# Designing a minibinder against a VapC-family toxin

The binder covers a mostly helical face of the target, where a greasy patch is ringed by charged side chains. The target is a VapC-family toxin from a type II toxin-antitoxin system of an unclassified Methylosinus, and the sequence may be one domain of it. The binder is a 70-residue minibinder. Every structure here is a model and every effect on binding is a calculated estimate, not a laboratory result; whether any of these designs really binds is unknown.

Target sequence: MTIKGYLDANIFILAFERQGPVSDCARSVFDLVNERGAVAVISELLVAELLVHPIRKGDDRLAAVYSELLGSPTGFETRPIDRQVLVEAARQRAIRGKTKLPDAIHVATARLHACRAFVTADRKLEVAMDLESIDLGPHTVEAIRALA

Starting binder: EEEEKEEEVKRVIPFLALLTAVLLKNPDGKPPSESRVEFVRRFFKFYARKLKEKGIDFDYEKAFEEAKKQ

Structure prediction before any mutation:
């Protein structure tokens, strides 16, 4: 069975803008998705999060890469920030008072679209109890597969 | 239709070229890591598979080698 895994902005930044072992791990998650070993769910919020830096730097090529990835199906389920997501994000923030709104929107999107895994490079991010938070690292792909 | 196939290729080819430029062309002139080279190659393969599902043959190995030259 193919599971759904949620990807946050840091996974994209590491895969497309960085080098080194952590970046290699991030790229392996995209390889898993591209080989159809998992379905990646993402939020339209990523448009706002990923485009800031390339726009600020005048890096038109990177901005165009992100725009195409987020606007075209490449194995991703790109989900809108609709009222249902916003209500759930408010619920998440009510339960976890330190969760900032962008993170709550990500968690809400993951919950509402049946994600089993939440892949993150941010160890401080608290997720819902029904989501498995998976740190990015050399065993991330194996951990995702184990949830199937 | 042939027109839909042409539009799909017109969208995919520039994206793959752009991806290659972003990931494989280091500003400091250093060669890209093998990991990055394979990452981009797998995107070429992924899009070739998507195009084939729509009846469009795309020689992704040739296209990837050509994109790296630019």
């Amino acid at each position: 069975m193919t599971i759904k895994g949620y990807l946050d902005a840091n996974i994209f930044i590491l895969a497309f803008e960085r080098q080194g072992p952590v970046s290699d791990c991030a790229r392996s998650v995209f390889d898993l998705v591209n080989e159809r070993g998992a379905v990646a769910v993402i939020s339209e919020l990523l448009v706002a999060e990923l485009l800031v830096h390339p726009i600020r730097k005048g890096d038109d090529r990177l901005a165009a890469v992100y725009s195409e990835l987020l606007g075209s199906p490449t194995g991703f389920e790109t989900r809108p920030i609709d009222r249902q997501v916003l209500v759930e994000a408010a619920r998440q923030r009510a339960i976890r008072g330190k969760t900032k709104l962008p993170d709550a929107i990500h968690v809400a999107t993951a919950r509402l679209h049946a994600c089993r895994a939440f892949v993150t490079a941010d160890r401080k991010l608290e997720v819902a109890m029904d989501l498995e938070s998976i740190d990015l690292g050399p065993h991330t792909v194996e951990a995702i597969r184990a949830l199937a | 239709e042939e027109e839909e196939k042409e539009e799909e290729v017109k969208r995919v080819i520039p994206f793959l070229a752009l991806l290659t430029a972003v990931l494989l062309k280091n500003p400091d002139g250093k060669p890209p890591s093998e990991s990055r080279v394979e990452f981009v190659r797998r995107f070429f393969k992924f899009y070739a598979r998507k195009l084939k599902e729509k009846g469009i043959d795309f020689d992704y190995e040739k296209a990837f080698e050509e994109a790296k030259k630019q």

The target's Phe16, Val65 and Leu69 supply much of the greasy patch. Around them lie its acidic Asp24, Asp31 and Glu68 and its basic Arg27, Arg36 and Arg61. Two binder helices cover this face. In the starting model, helix 1 brings Phe15, Leu18, Leu19, Val22 and Leu23, while helix 2 brings Phe39, Phe43 and Phe46, with Ser35, Arg36, Arg42 and Glu53 making polar contacts. This design is the first incumbent, and each variant below is compared with the incumbent of its moment.

## 1. Lys50Ile

Replacing the binder's Lys50 with isoleucine is predicted to be neutral, so the incumbent stays. On helix 2, Lys50 only grazes the target's Pro73 and Thr74; Ile50 rests more firmly on Thr74. The extra nonpolar contact is probably too peripheral to matter much.

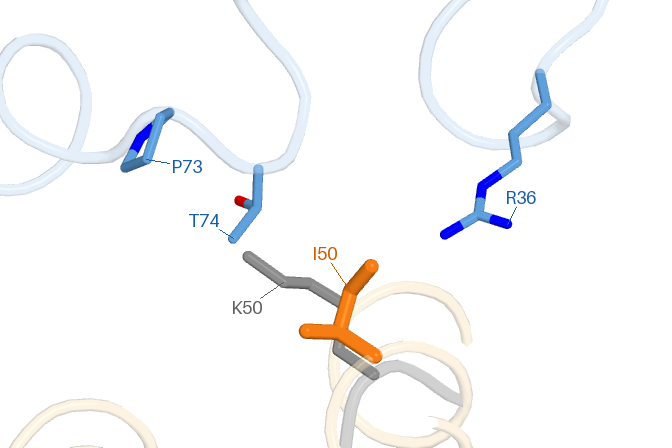
Close-up of Lys50Ile, with the old side chain gray, the new one orange and the target's Arg36, Pro73 and Thr74 blue. Throughout, dashed lines are the polar contacts of just the one model drawn; some don't hold up in repeat predictions, and the text doesn't count them.

## 2. Phe15Trp

The replacement of the binder's Phe15 by tryptophan is also predicted to be neutral, and is not carried forward. Phe15, on helix 1, lies against the target's Val65, Glu68 and Leu69. Trp15 keeps all three and adds a hydrogen bond to the backbone of Val65. Both side chains are large and aromatic, which may be why the patch accepts either.

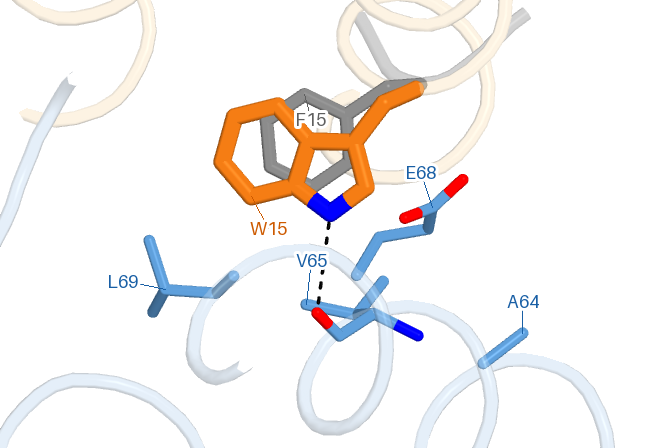
Close-up of Phe15Trp beside the target's Ala64, Val65, Glu68 and Leu69.

## 3. Arg49Gln

Neutral is again the prediction when glutamine replaces the binder's Arg49, and the incumbent is unchanged. Arg49, on helix 2, sits near the target's Arg36, a pairing of like charges. Gln49 removes that repulsion but makes only marginal contact with the target's Asn34, so little seems to be gained or lost.

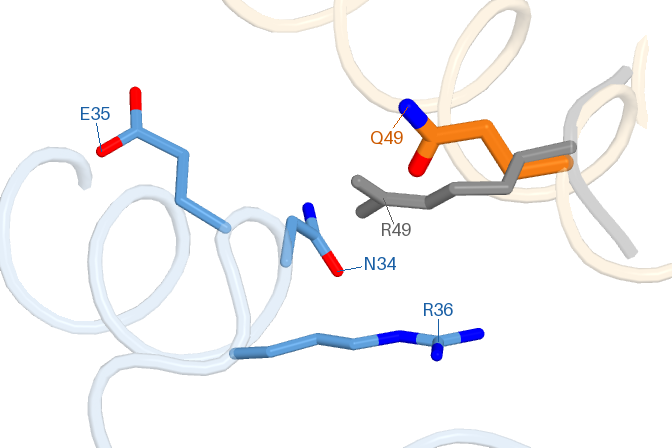
Close-up of Arg49Gln beside the target's Asn34, Glu35 and Arg36.

## 4. Leu19Phe, Lys50Glu and Glu53Asp

Together, these three replacements are predicted to be neutral, and none is kept. Phe19 retains Leu19's contact with the target's Phe16 and reaches Val65. Glu50 gains a salt bridge to the target's Arg36, which Asp53 holds as Glu53 did. Elsewhere, the binder's Leu23 loses Phe16 and its Ser35 loses a hydrogen bond to Arg27. Gains and losses may offset each other.

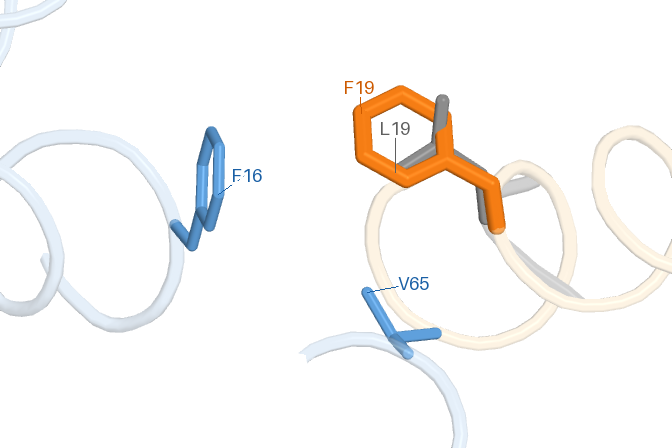
Close-up of Leu19Phe beside the target's Phe16 and Val65.

## 5. Phe15Val, Phe39Tyr and Phe46Tyr

This variant is predicted to be strongly deleterious, so the incumbent stands. All three phenylalanines touch the target beforehand: Phe15 at Val65, Glu68 and Leu69; Phe39 at Phe16, Arg27 and Phe30; Phe46 at Asn34 and Thr74. Afterwards the model is too uncertain for contacts to be read, and the combination does not show which replacement is responsible.

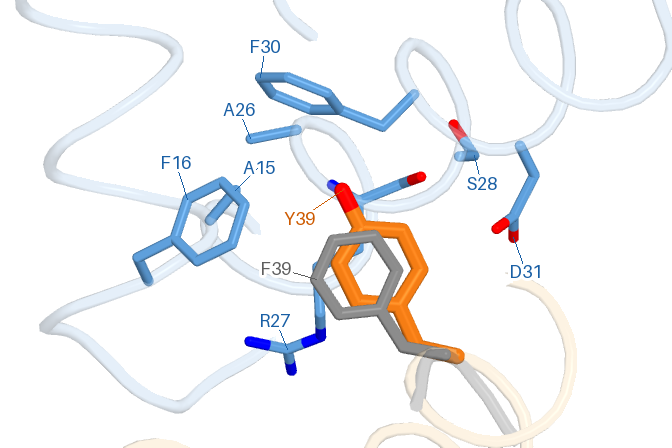
Close-up of Phe39Tyr, laid onto the earlier design's pose, with the target's Ala15, Phe16, Ala26, Arg27, Ser28, Phe30 and Asp31.

## 6. Leu18Asp

Putting aspartate in place of the binder's Leu18 is predicted to be beneficial, and this variant becomes the incumbent. On helix 1, Leu18 lies against the target's Arg61, Ala64 and Val65. Asp18 gives up the two nonpolar neighbors but forms a salt bridge with Arg61. With only one replacement made, the gain belongs to it, and opposite charge is the likely reason.

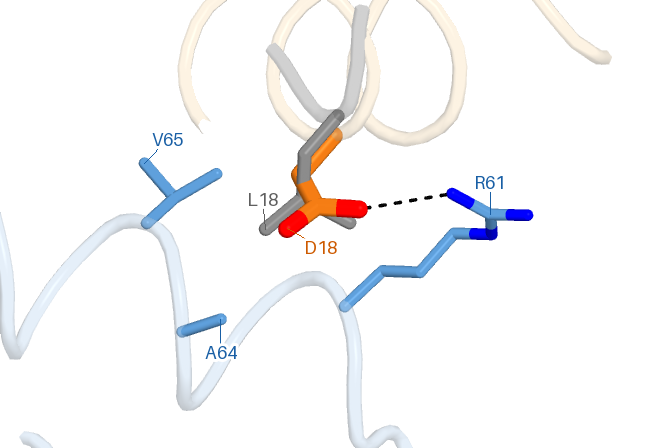
Close-up of Leu18Asp beside the target's Arg61, Ala64 and Val65.

## 7. Ser35Val, Arg42Tyr and Arg49Ala

A strongly deleterious effect is predicted for this trio, and the incumbent with Asp18 remains. Val35 touches the target's Asp24 but cannot keep Ser35's hydrogen bond to it. Tyr42 exchanges Arg42's salt bridge with Asp31 for a hydrogen bond to Glu35, and Ala49 has no lasting contact. Lost polar pairing may contribute, though the three effects cannot be separated.

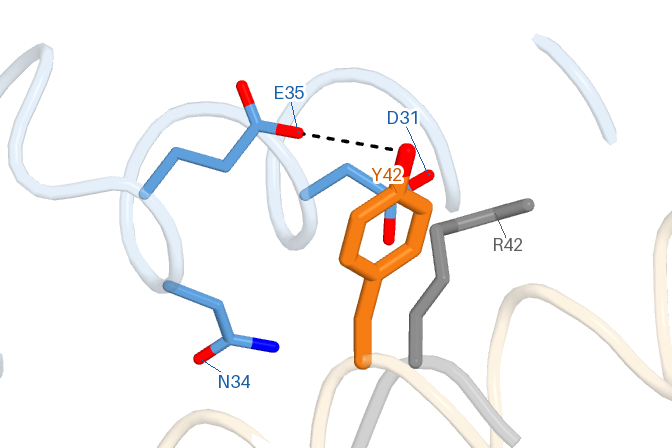
Close-up of Arg42Tyr beside the target's Asp31, Asn34 and Glu35.

## 8. Phe39Asp

Aspartate at binder position 39 is predicted to be strongly deleterious, and is rejected. Phe39 sits on helix 2 against the target's Phe16, Arg27, Phe30 and Asp31. The variant's pose is too uncertain to show what replaces those contacts. A charged side chain is a poor match for the two phenylalanines, and its charge would also repel Asp31.

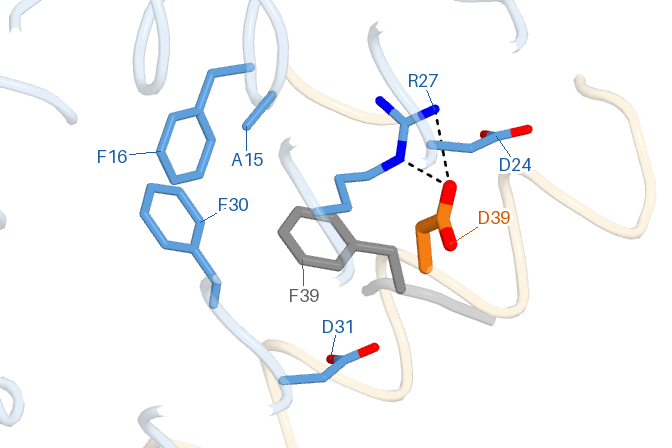
Close-up of Phe39Asp beside the target's Ala15, Phe16, Asp24, Arg27, Phe30 and Asp31.

## 9. Ala17Asn

Asparagine for the binder's Ala17 is predicted to be neutral, leaving the incumbent in place. This helix 1 position is at the edge of the interface, and both side chains make only slight contact with the target's Arg61. Asparagine is polar but uncharged, so it brings no salt bridge.

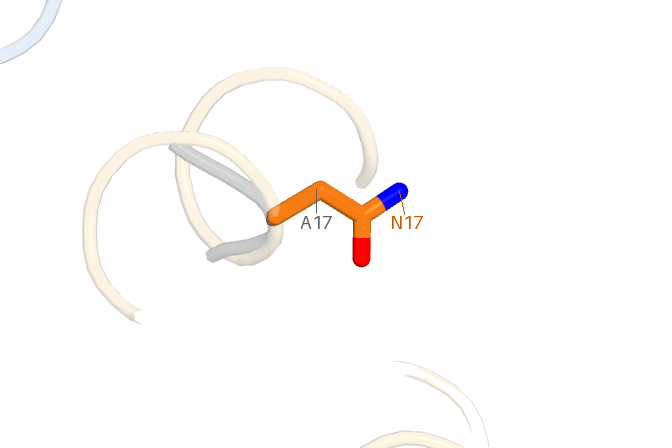
Close-up of Ala17Asn, where no target residue is close enough to be drawn.

## 10. Ser33Ile, Phe43Arg and Glu53Ser

As a set, these replacements are predicted to be deleterious, and the incumbent holds. Ile33 gains contact with the target's Gln19. Arg43 forms a salt bridge with Asp31 and keeps Asn34, but gives up Phe43's contacts with Phe16 and Leu69. Ser53 drops the salt bridge to the target's Arg36. Losing a large nonpolar group from the greasy patch is a plausible cause, not an isolated one.

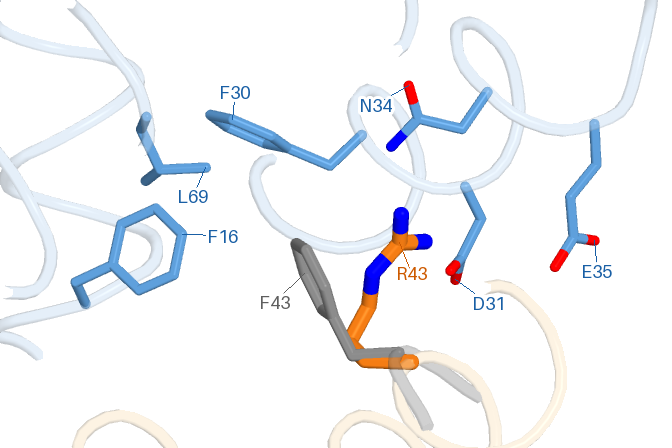
Close-up of Phe43Arg beside the target's Phe16, Phe30, Asp31, Asn34, Glu35 and Leu69.

## 11. Leu19Ile, Arg36Gln and Glu53Leu

Here too the combined effect is predicted to be deleterious, and nothing is carried forward. Ile19 keeps Leu19's contacts with the target's Phe16 and Val65. Gln36 still touches Gln19 but loses the binder Arg36's hydrogen bond to the backbone of Arg18. Leu53 cannot maintain Glu53's salt bridge to the target's Arg36. Fewer polar links may explain the decline, but no single replacement can be blamed.

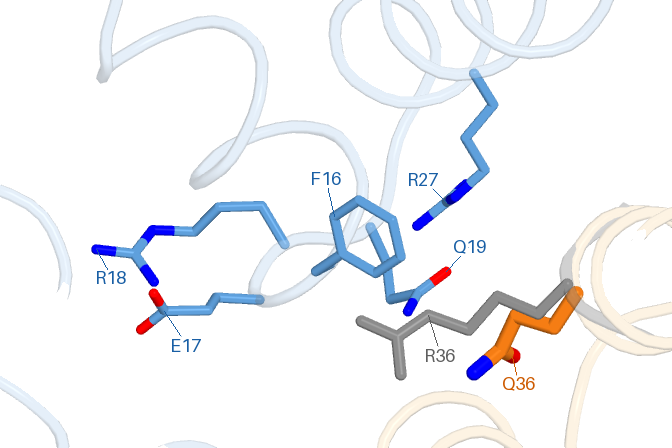
Close-up of Arg36Gln beside the target's Phe16, Glu17, Arg18, Gln19 and Arg27.

## 12. Arg36Leu, Phe46Ala and Tyr47Phe

This combination is predicted to be neutral, so the incumbent continues. Leu36 loses the hydrogen bond to the target's Arg18 backbone but rests on Arg27. Ala46 keeps Asn34 while losing Glu35, and Phe47 settles on Thr74. The binder's Phe43 also gains contact with Phe30. New nonpolar contacts may compensate for the polar loss.

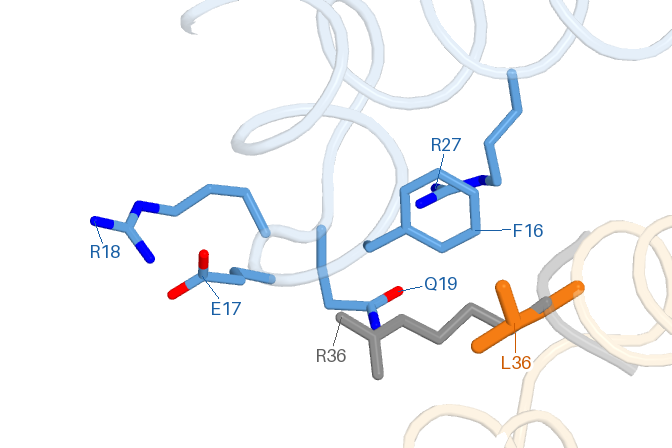
Close-up of Arg36Leu beside the target's Phe16, Glu17, Arg18, Gln19 and Arg27.

## 13. Glu8Asp, Phe15His and Leu19His

The prediction for these three is strongly deleterious, and the incumbent survives. Position 8 has no lasting target contact before or after. His15 loses all of Phe15's contacts with the target's Val65, Glu68 and Leu69, while His19 leaves Phe16 and shifts toward Ala64, Val65 and Glu68. Two more polar side chains probably suit this greasy patch poorly, though their shares are unresolved.

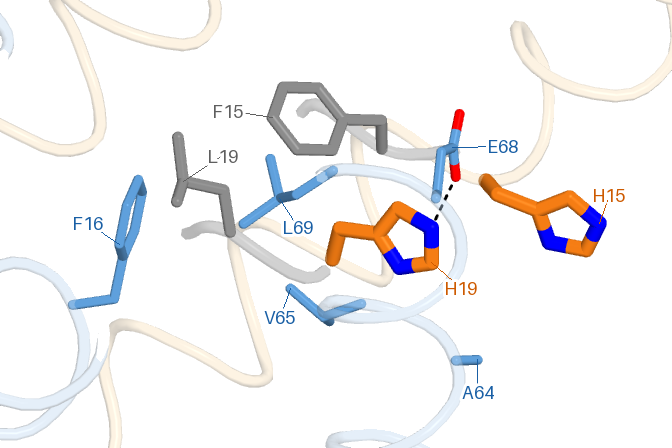
Close-up of Leu19His and Phe15His beside the target's Phe16, Ala64, Val65, Glu68 and Leu69.

## 14. Leu23Met, Phe39Met and Arg42Ser

Made together, these replacements are predicted to be beneficial; all three join Asp18 in the new incumbent. Met23 keeps the target's Phe16. Met39 holds Phe16, Arg27 and Phe30 and adds Ala15, while Ser42 swaps the salt bridge with Asp31 for hydrogen bonds to Asp31 and Asn34. Nonpolar contact is preserved and polar contact broadened, a reasonable but shared explanation.

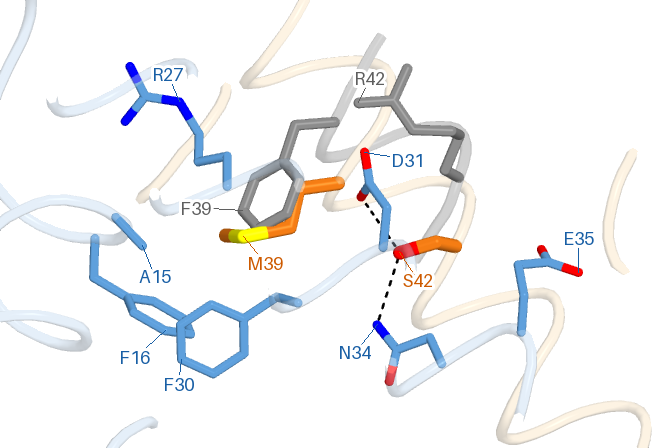
Close-up of Phe39Met and Arg42Ser beside the target's Ala15, Phe16, Arg27, Phe30, Asp31, Asn34 and Glu35.

## 15. Phe46Tyr, Tyr47Arg and Glu53Val

The three changes are predicted to be neutral overall, and are not adopted. Tyr46 keeps the target's Asn34 and Gly75 but loses Thr74. Arg47 gains a salt bridge with Glu68, whereas Val53 loses the one to the target's Arg36. One charge pair in effect replaces another, which may account for the balance.

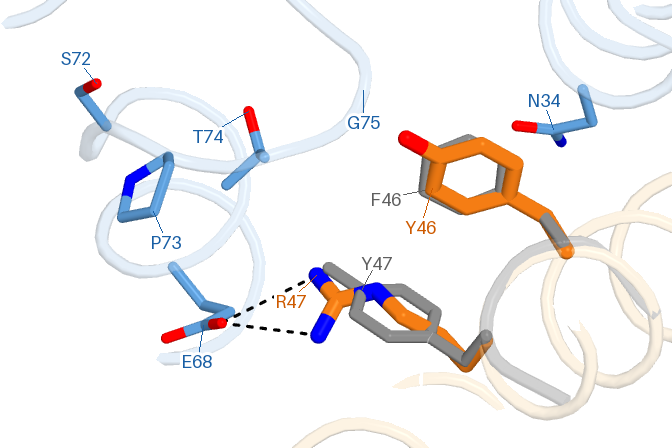
Close-up of Phe46Tyr and Tyr47Arg beside the target's Asn34, Glu68, Ser72, Pro73, Thr74 and Gly75.

## 16. Leu19Val, Ser42Ala and Tyr47Phe

With these replacements, the predicted effect is deleterious, and the incumbent remains. Val19 touches the target's Val65 but loses Phe16. Ala42 keeps contact with Asn34 but cannot make Ser42's hydrogen bonds to Asp31 and Asn34. Phe47 gains Thr74. The missing hydrogen bonds and the smaller side chain at 19 are both possible causes.

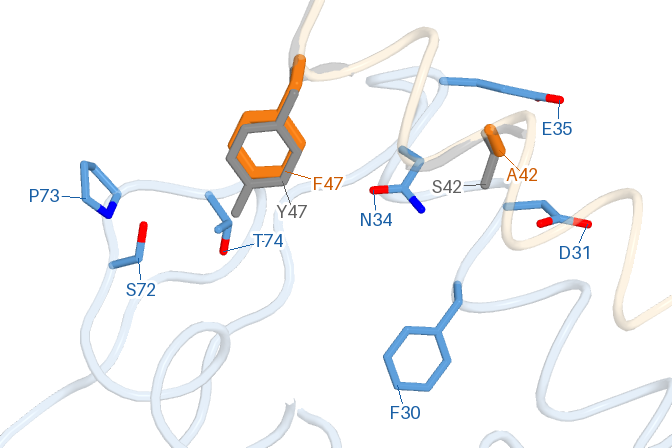
Close-up of Ser42Ala and Tyr47Phe beside the target's Phe30, Asp31, Asn34, Glu35, Ser72, Pro73 and Thr74.

## 17. Arg36Lys, Phe46Tyr and Glu53Met

This variant is predicted to be neutral, and the incumbent is retained. Lys36 stays near the target's Arg27 but loses the hydrogen bonds to Gln19 and the Arg18 backbone. Tyr46 gains one to the Gly75 backbone, and Met53 drops the salt bridge to the target's Arg36. The contacts do not clearly explain why the losses cost so little.

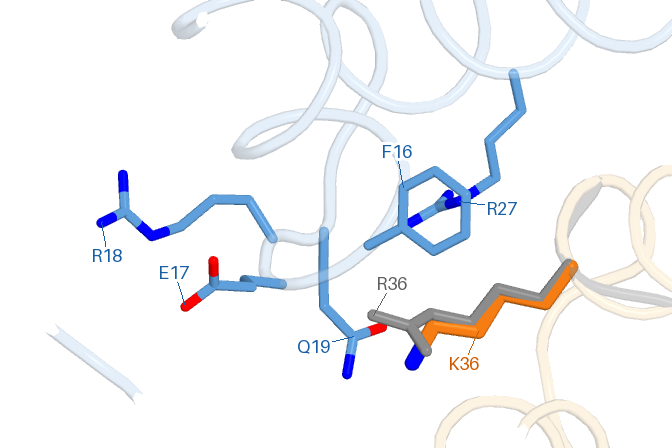
Close-up of Arg36Lys beside the target's Phe16, Glu17, Arg18, Gln19 and Arg27.

## 18. Pro14Lys, Ala17Asp and Phe46Ala

The joint effect of these replacements is predicted to be beneficial, and all three enter the incumbent. Lys14 and Asp17 make only slight contact with the target's Ala64 and Arg61, respectively. Ala46 keeps Asn34 but releases Thr74 and Gly75. The binder's Tyr47 gains a hydrogen bond to Glu68 as its Arg11 loses a salt bridge there. Asp17's charge may favor nearby Arg61, but the contacts leave much of the gain unexplained.

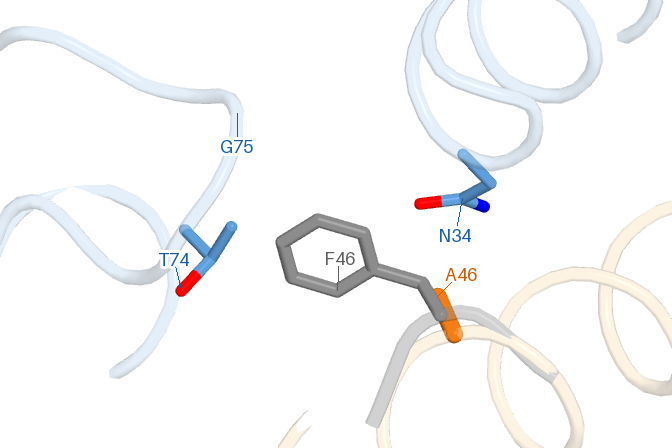
Close-up of Phe46Ala beside the target's Asn34, Thr74 and Gly75.

## 19. Val9Leu, Arg36Thr and Lys50Tyr

These replacements are predicted to be neutral together, and none is taken up. Position 9 has no lasting target contact either way. Thr36 loses hydrogen bonds to Gln19 and to the Phe16 and Arg18 backbones, but gains one to the target's Arg27. Tyr50 rests on Pro73. Removing a positive charge near Arg27 may offset some of the loss.

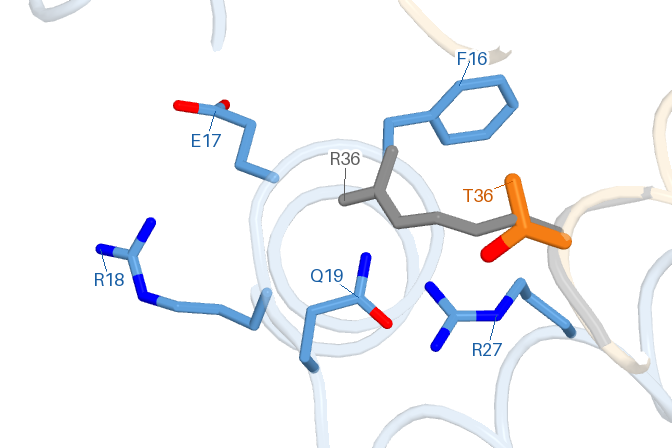
Close-up of Arg36Thr beside the target's Phe16, Glu17, Arg18, Gln19 and Arg27.

## The design that stands

The best design is the variant with Pro14Lys, Ala17Asp and Phe46Ala, built on Leu18Asp, Leu23Met, Phe39Met and Arg42Ser. It is predicted to be a large improvement on the start, with a confidently modelled interface.

Final binder: EEEEKEEEVKRVIKFLDDLTAVMLKNPDGKPPSESRVEMVRSFFKAYARKLKEKGIDFDYEKAFEEAKKQ

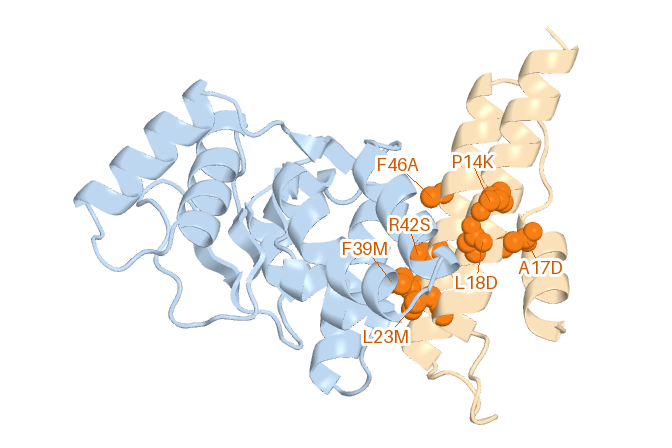
The whole final complex, target pale blue and binder pale orange, with side chains that differ from the start as orange spheres.

## What this target wants from a binder

The predictions favor a nonpolar core on both helices. Position 15 accepts Phe or Trp against the target's Val65 and Leu69; Val and His appear there only in strongly deleterious combinations. Leu suits position 19, Phe is tolerated in a neutral set, and Ile, Val and His all occur in losing sets. Position 39 wants a large nonpolar side chain, Phe or Met, near the target's Phe16 and Phe30; Asp alone is strongly deleterious. Phe43 is best kept, though its replacement by Arg was not tested alone.

Around that core, polar groups need matching partners. The clearest case is Asp18 with the target's Arg61, a benefit isolated by a single replacement; Asp17 may add to it. Small, polar Ser fits position 42 near Asp31 and Asn34, and Ser35 fits near Asp24 and Arg27, although the evidence at both comes from combined changes.

Positions 36, 46, 50 and 53 look forgiving, since each accepts quite different side chains in at least some neutral variants. Even the salt bridge from Glu53 to the target's Arg36 appears dispensable. The predictions favor spending effort elsewhere, and avoiding charge at position 39, polar replacements in the greasy core, and nonpolar ones where Ser35 and Ser42 make hydrogen bonds.